# Mutating a nanobody against an ester cyclase

The target is an ester cyclase from Pseudonocardiaceae.

Target sequence: MTSVDISAEKERYTNHVAEFRRRVFVPGSLDDVREFVHDDVVDHFAPDDDPGGVAGFAKRFSSAKAALKAHEIEVVASSYDGDVLFQAILLKFEHTGEFMGMKATGKRFAIGGMDAFRFRDGKIAEHWGVYDVSKIPDLLVGTGESPGGWSTMWPKPE

Starting nanobody, numbered sequentially: EVQLVESGGGLVQPGGSLRLSCAASGGTRSIYAIGWFRQAPGKEREFVAAIFWSDGITAYADSVKGRFTISADNSKNTAYLQMNSLKPEDTAVYYCAKSDFYNKMDWGQGTLVTVSS

This is the structural model for those sequences.
Amino acid sequence: MTSVDISAEKERYTNHVAEFRRRVFVPGSLDDVREFVHDDVVDHFAPDDDPGGVAGFAKRFSSAKAALKAHEIEVVASSYDGDVLFQAILLKFEHTGEFMGMKATGKRFAIGGMDAFRFRDGKIAEHWGVYDVSKIPDLLVGTGESPGGWSTMWPKPE
Amino acid sequence: EVQLVESGGGLVQPGGSLRLSCAASGGTRSIYAIGWFRQAPGKEREFVAAIFWSDGITAYADSVKGRFTISADNSKNTAYLQMNSLKPEDTAVYYCAKSDFYNKMDWGQGTLVTVSS
């Protein structure tokens, strides 16, 4: 089945995720999570002891935001398959609090990653994520150069 | 509840070696990373080394590069820190820590390393 609705839906989902990130993740408010995410959301990246649902989803973002100020999430590539939006992204952070045991350094860095969001009735119902967080210690304690990949200091040194 | 048990600390002369172990046990599905941190008297805790569980990528503080090596045995949920060419400046309580992706840390009780003649 093909229809003009597929393209329009991709645009709506893309805009929904962009607004979610801007209002919740990138120096925004966690109070807004339920506006974008279903109460019974399934997050496949959640740890075993996660309470589940939107509360677990919001708590994970809150913990990350305590140590890392998010400046921007750049979408590098986007694809749509049925009701799932796939995105390759670059998460741009500043190290402002203790993260993985490392005291704040003030360094700015970018981490490459992939997000996928399944939509139901216009809200996020399901999430997958993979992020290049293994590069963070090297970016923070080293010279800021990463061998290979797109994770790097941000803005990129000249 | 997750528990981390450090072992292998002790007194050693400058230039000597020690091997620390950190065994993780308890109720977590996965270890994202295990790291070593240290705290000398009167100083803040500092990062020493980390190993990421899925791909084995390692990171080191500049002060220990070339002298310390972190490794892991995933089947035993254990990380090791081989400390060579020890200096008096390495004297500290060494803490093992386990991290999940969302910055939740679990800490061990620490093991003392003293480098003194």

Every structure and effect described here is computed, coming from a model's assessment of the predicted interface and not from an experiment.

## The aromatic pair in CDR3

The first mutant is Y102W. In the starting design, our initial template, Tyr102 rests against the target's Phe45, Pro47 and Arg60 and hydrogen-bonds to that arginine. Predicted binding is essentially unchanged. Tryptophan keeps those neighbors, adds target Ala46 and trades the Arg60 bond for a backbone hydrogen bond with target Ser63, apparently an even exchange.

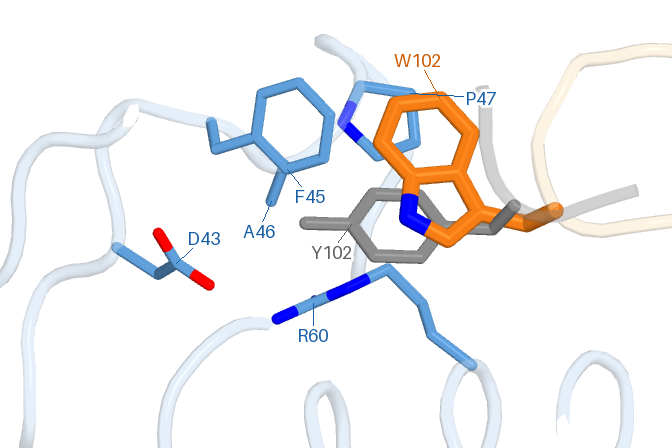
Y102W beside target Phe45, Pro47 and Arg60, with the old side chain gray, the new one orange and target residues blue. The close-ups each come from a single predicted structure, whose polar contacts are dashed; the description keeps to bonds found in a majority of the models.

Next door, F101Y adds a hydroxyl to a ring that touches the target's Phe45, Tyr131 and Val133. The predicted effect is strongly positive, and this mutant becomes the template. Tyr101 now lies against target Pro47, binder Tyr102 gains a hydrogen bond to target Asp50, and framework Asp62 reaches target Gly142 and Thr143. The benefit probably comes from this resettling of the interface, since the new hydroxyl has no evident partner.

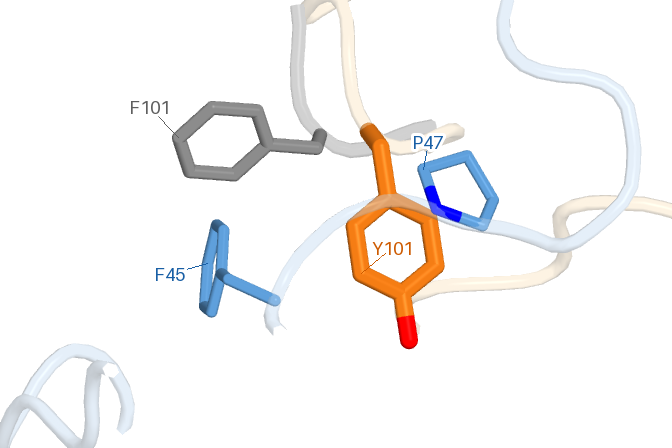
F101Y near target Phe45 and Pro47, with the old binder overlaid on the new pose.

## CDR1 and CDR3 along the target's acidic loop

R29S shortens a CDR1 arginine that, in the new template, only grazes target Asp49. Expected affinity stays about level, so arginine is retained. Serine is just as peripheral, although binder Ser30 picks up a backbone hydrogen bond with Asp49.

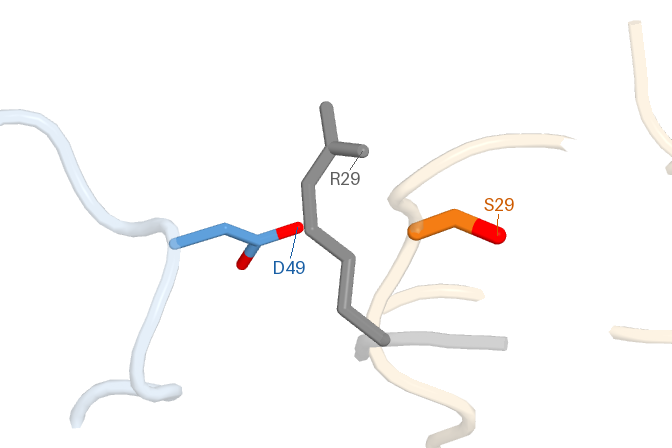
R29S next to target Asp49.

Y102F removes the hydroxyl from Tyr102, which now contacts the target's Pro47, Lys59 and Arg60, hydrogen-bonds to Asp50 and makes a backbone bond with Ser63. This is predicted to weaken binding sharply. Phenylalanine keeps Pro47, Arg60 and Ser63 but cannot bond to Asp50, and binder Asp62 loses its contacts too. The hydroxyl seems to be an important anchor.

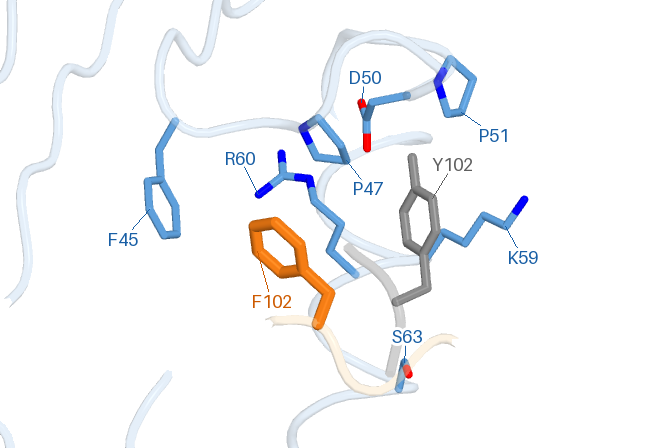
Y102F among target Phe45, Pro47, Asp50, Lys59, Arg60 and Ser63.

R29L puts a hydrophobic residue in place of the arginine at the fringe of target Asp49. The predicted effect is neutral, and the template stands. Leucine finds no lasting partner, suggesting that this position contributes little.

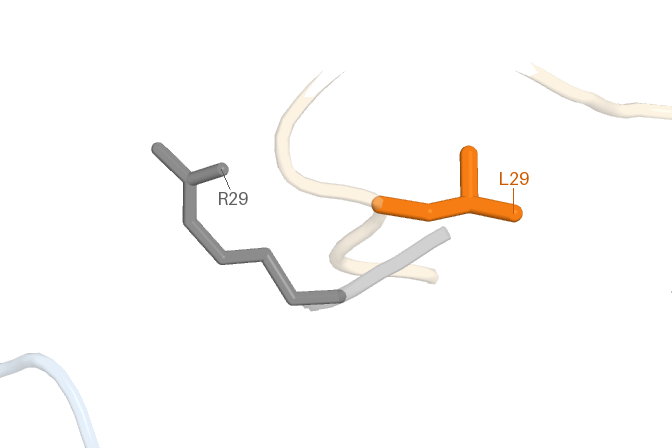
R29L with the old binder overlaid on the new pose and no target residue near enough to show.

With Y102K, a flexible, positively charged chain replaces the ring that sits between target Asp50 and Arg60. A large drop in affinity is expected. The model cannot place this mutant reliably, so there are no contacts to interpret. Lysine could in principle pair with Asp50, but target Lys59 and Arg60 may repel it.

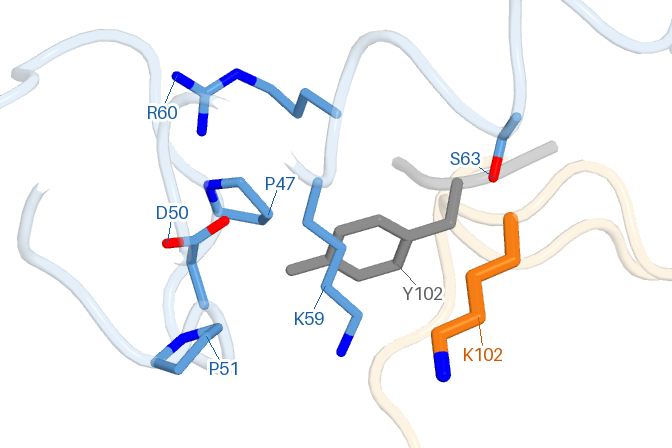
Y102K with target Pro47, Asp50, Lys59, Arg60 and Ser63.

S99D introduces a negative charge at a CDR3 serine that just brushes target Met100. The predicted effect is negative. Aspartate makes the same faint contact, so the contacts do not explain the loss, though an unpaired charge beside a hydrophobic side chain could be costly.

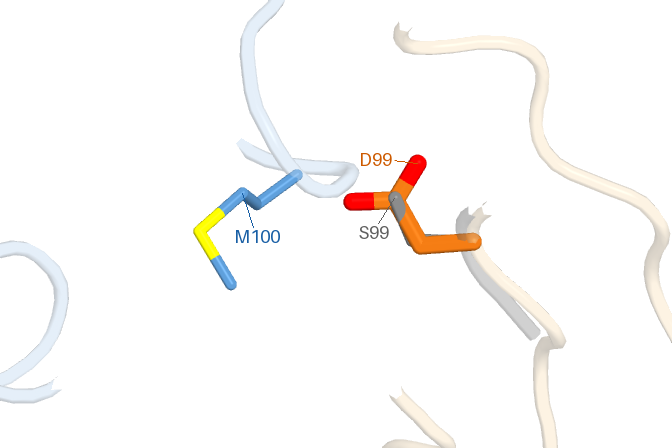
S99D beside target Met100.

Y102W returns, this time on the Tyr101 template, where Tyr102 bonds to target Asp50 and Ser63. The mutation is now expected to reduce affinity greatly. Tryptophan touches the target's Pro47, Asp49, Asp50 and Arg60 but makes neither hydrogen bond, and binder Tyr101 loses Pro47. The same swap was probably harmless earlier because there was no Asp50 bond to lose.

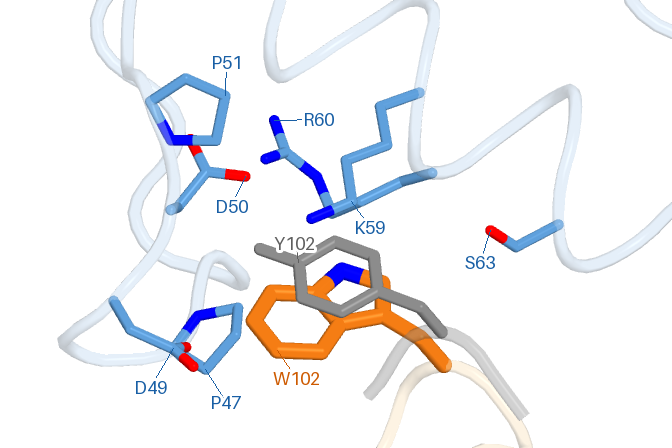
Y102W among target Pro47, Asp49, Asp50, Lys59, Arg60 and Ser63.

Y101V exchanges the ring lying against target Pro47 for a small branched side chain. Binding is predicted to weaken severely. The nanobody shifts, valine only skims target Val133, and binder Tyr102 loses its bond to Asp50. Valine may be too short to hold CDR3 in position.

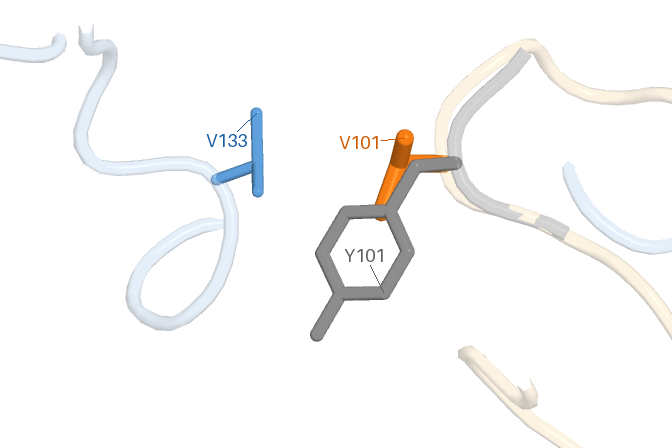
Y101V near target Val133, with the old binder overlaid on the new pose.

Y102R offers arginine in place of the tyrosine that bonds to target Asp50 and leans on Lys59 and Arg60. The predicted effect is strongly negative. The pose moves, and arginine ends up against target Phe45 with no salt bridge to Asp50. As with lysine, a positive charge seems a poor stand-in for the tyrosine ring and hydroxyl.

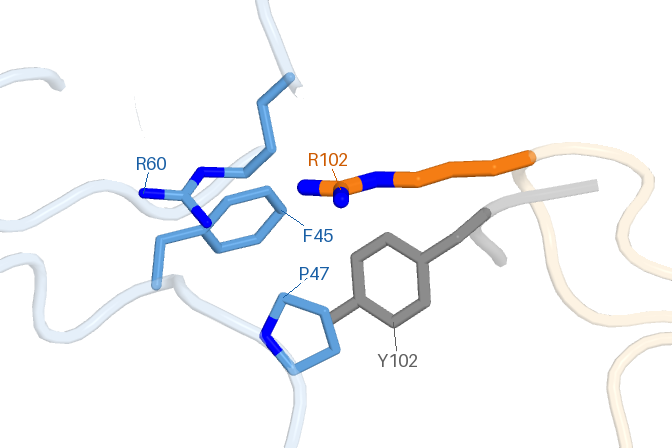
Y102R near target Phe45, Pro47 and Arg60, with the old binder overlaid on the new pose.

## CDR3 between target Met100 and Pro47

Binder Met105 covers the target's Met100 and Gly101, and M105Y makes it aromatic. This mutant is expected to reduce affinity. Tyrosine keeps both contacts and even hydrogen-bonds to their backbone, but binder Tyr32 loses target Val133 and binder Tyr102 loses Pro47. The rigid ring may gain locally at the expense of the fit elsewhere.

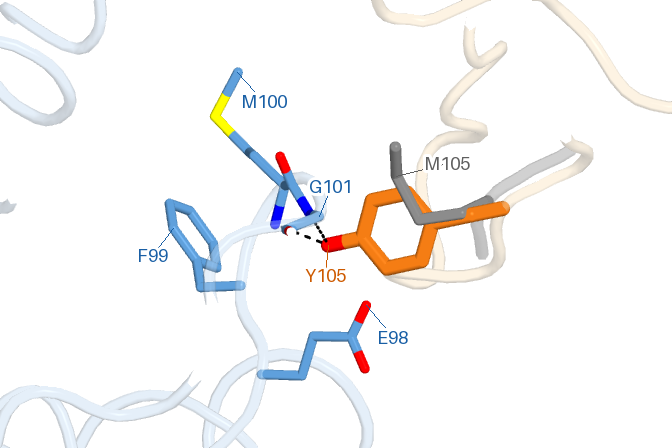
M105Y beside target Glu98, Phe99, Met100 and Gly101.

N103Y replaces an asparagine that touches target Phe99 and hydrogen-bonds to the backbone of target Glu98 and Met100. The model predicts no appreciable change in binding, so asparagine stays. Tyrosine gives up those bonds and nestles against the target's Ala64, Phe99 and Met100, where nonpolar contact plausibly compensates.

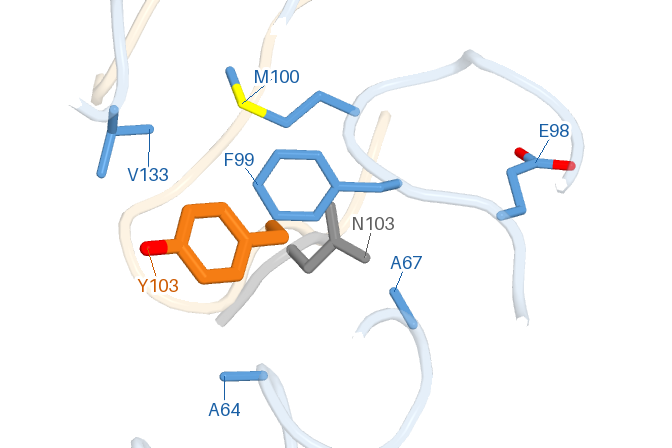
N103Y among target Ala64, Glu98, Phe99, Met100 and Val133.

Y101K swaps the ring on target Pro47 for a long, charged chain. Predicted binding falls steeply. Lysine settles against target Phe45, while binder Tyr102 loses the target's Asp50, Lys59 and Ser63. With phenylalanine, valine or lysine at 101, the Asp50 bond is absent, which suggests that Tyr101 works by positioning its neighbor.

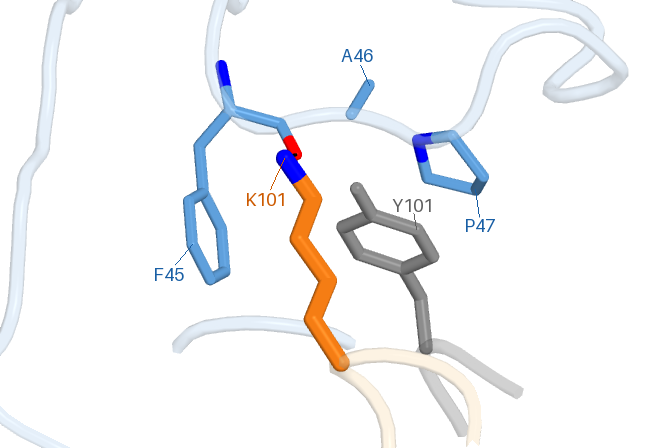
Y101K next to target Phe45, Ala46 and Pro47.

## The CDRs around target residues 44 to 50

In CDR2, S54R lengthens a serine that has no consistent contact with the target. The mutation is predicted to strengthen binding, and it joins Tyr101 in the template. Arginine hydrogen-bonds to the backbone of target His44, Phe45 and Ala46, whose carbonyl oxygens are natural partners for a guanidinium group. Binder Ser30 also gains a backbone bond with target Asp49, but that appeared without benefit in R29S and M105Y, so arginine's own bonds are the likelier cause.

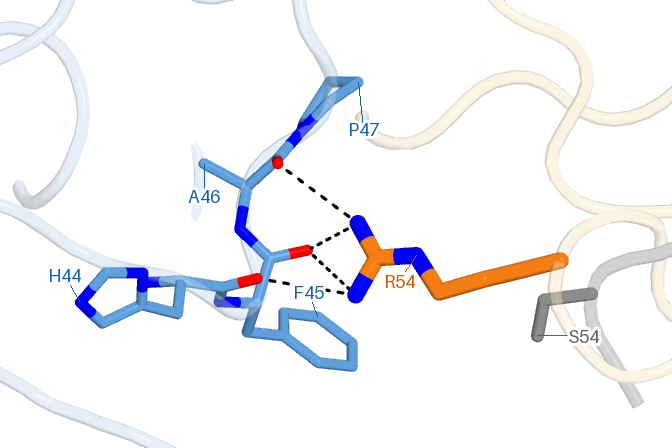
S54R alongside target His44, Phe45, Ala46 and Pro47.

On this template, Y102N puts a small amide where tyrosine still bonds to target Asp50 and Ser63 and touches Lys59 and Arg60. Affinity is expected to decline. Asparagine holds on to Lys59 and Ser63 but loses Asp50 and Arg60, and binder Arg54 lets go of target His44. Polarity alone apparently cannot replace the reach of tyrosine.

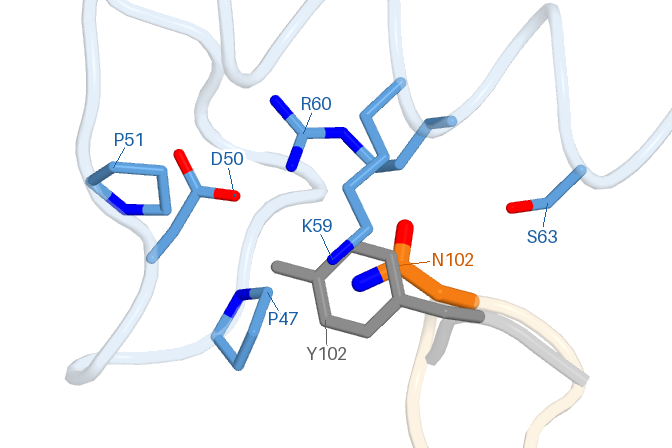
Y102N with target Asp50, Lys59, Arg60 and Ser63.

Y32G strips away a CDR1 side chain that now rests on target Met100. The predicted effect is negative. Glycine makes no stable contact, and although binder Ile31 steps in against Met100, binder Ser30 loses its hydrogen bonds with target Asp49. The ring probably both covers the methionine and steadies CDR1.

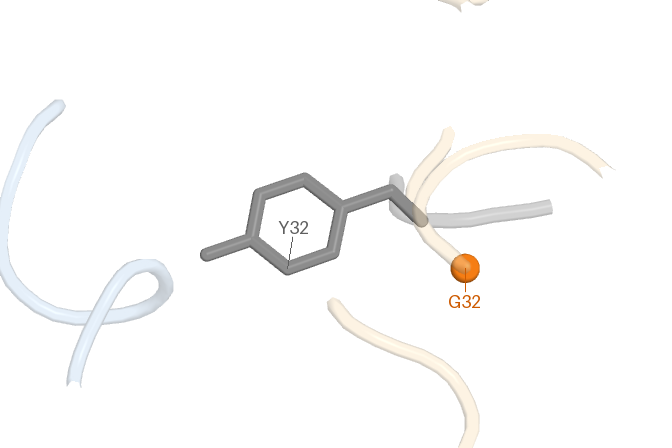
Y32G with the old binder overlaid on the new pose and no target residue within drawing range.

R29S comes up again with Arg54 present, and binder Arg29 still has only a glancing contact with target Asp49. The predicted effect is negligible, leaving the template as it is. Serine stays at the margin and nothing else changes, consistent with a tolerant position.

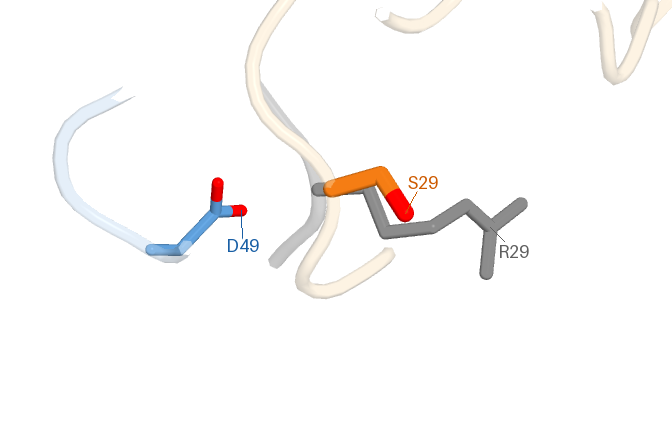
R29S beside target Asp49 in the Arg54 background.

S30F places a bulky ring where serine touches target Pro47 and hydrogen-bonds to Asp49, both directly and through the backbone. This is predicted to weaken binding substantially. Phenylalanine lies against target Asp48 and Asp49 with no hydrogen bonds. The likely problem is that it covers charged groups while offering them no polar partner.

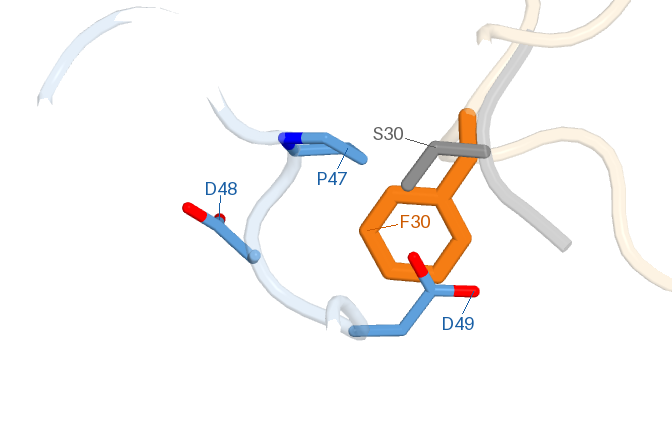
S30F against target Pro47, Asp48 and Asp49.

## The whole interface

The best design carries F101Y and S54R, and its modelled interface is confident. It is predicted to bind far more strongly than the starting nanobody.

Final sequence: EVQLVESGGGLVQPGGSLRLSCAASGGTRSIYAIGWFRQAPGKEREFVAAIFWRDGITAYADSVKGRFTISADNSKNTAYLQMNSLKPEDTAVYYCAKSDYYNKMDWGQGTLVTVSS

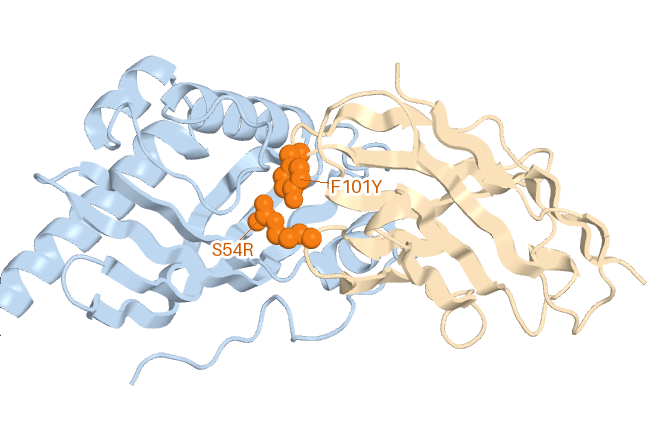
The final complex, with the target pale blue, the binder pale orange and side chains that differ from the start as orange spheres.

The predictions favor a binder that grips the target's loop from His44 to Asp50 with well-placed hydrogen bonds. That means tyrosine at 101 against target Pro47, tyrosine at 102 reaching Asp50 beside Lys59 and Arg60, arginine at 54 along the loop's backbone, and a small polar residue such as serine at 30 facing Asp49.

Around target Met100 and Gly101, they favor nonpolar cover from binder Tyr32 and Met105, while position 103 accepts either asparagine or tyrosine. Binder Phe37, Phe47, Phe52, Ile57, Ala59 and Trp107 extend the hydrophobic contact here and along the target helix from Val133 to Val141, where binder Lys65 also pairs with Asp138, though none of these was mutated. Position 29 tolerates arginine, serine or leucine.

The predictions argue against replacing either CDR3 tyrosine, even with another aromatic residue, and against phenylalanine at 30, glycine at 32, aspartate at 99 or tyrosine at 105. Above all, they favor keeping the hydrogen bond from binder Tyr102 to target Asp50 intact.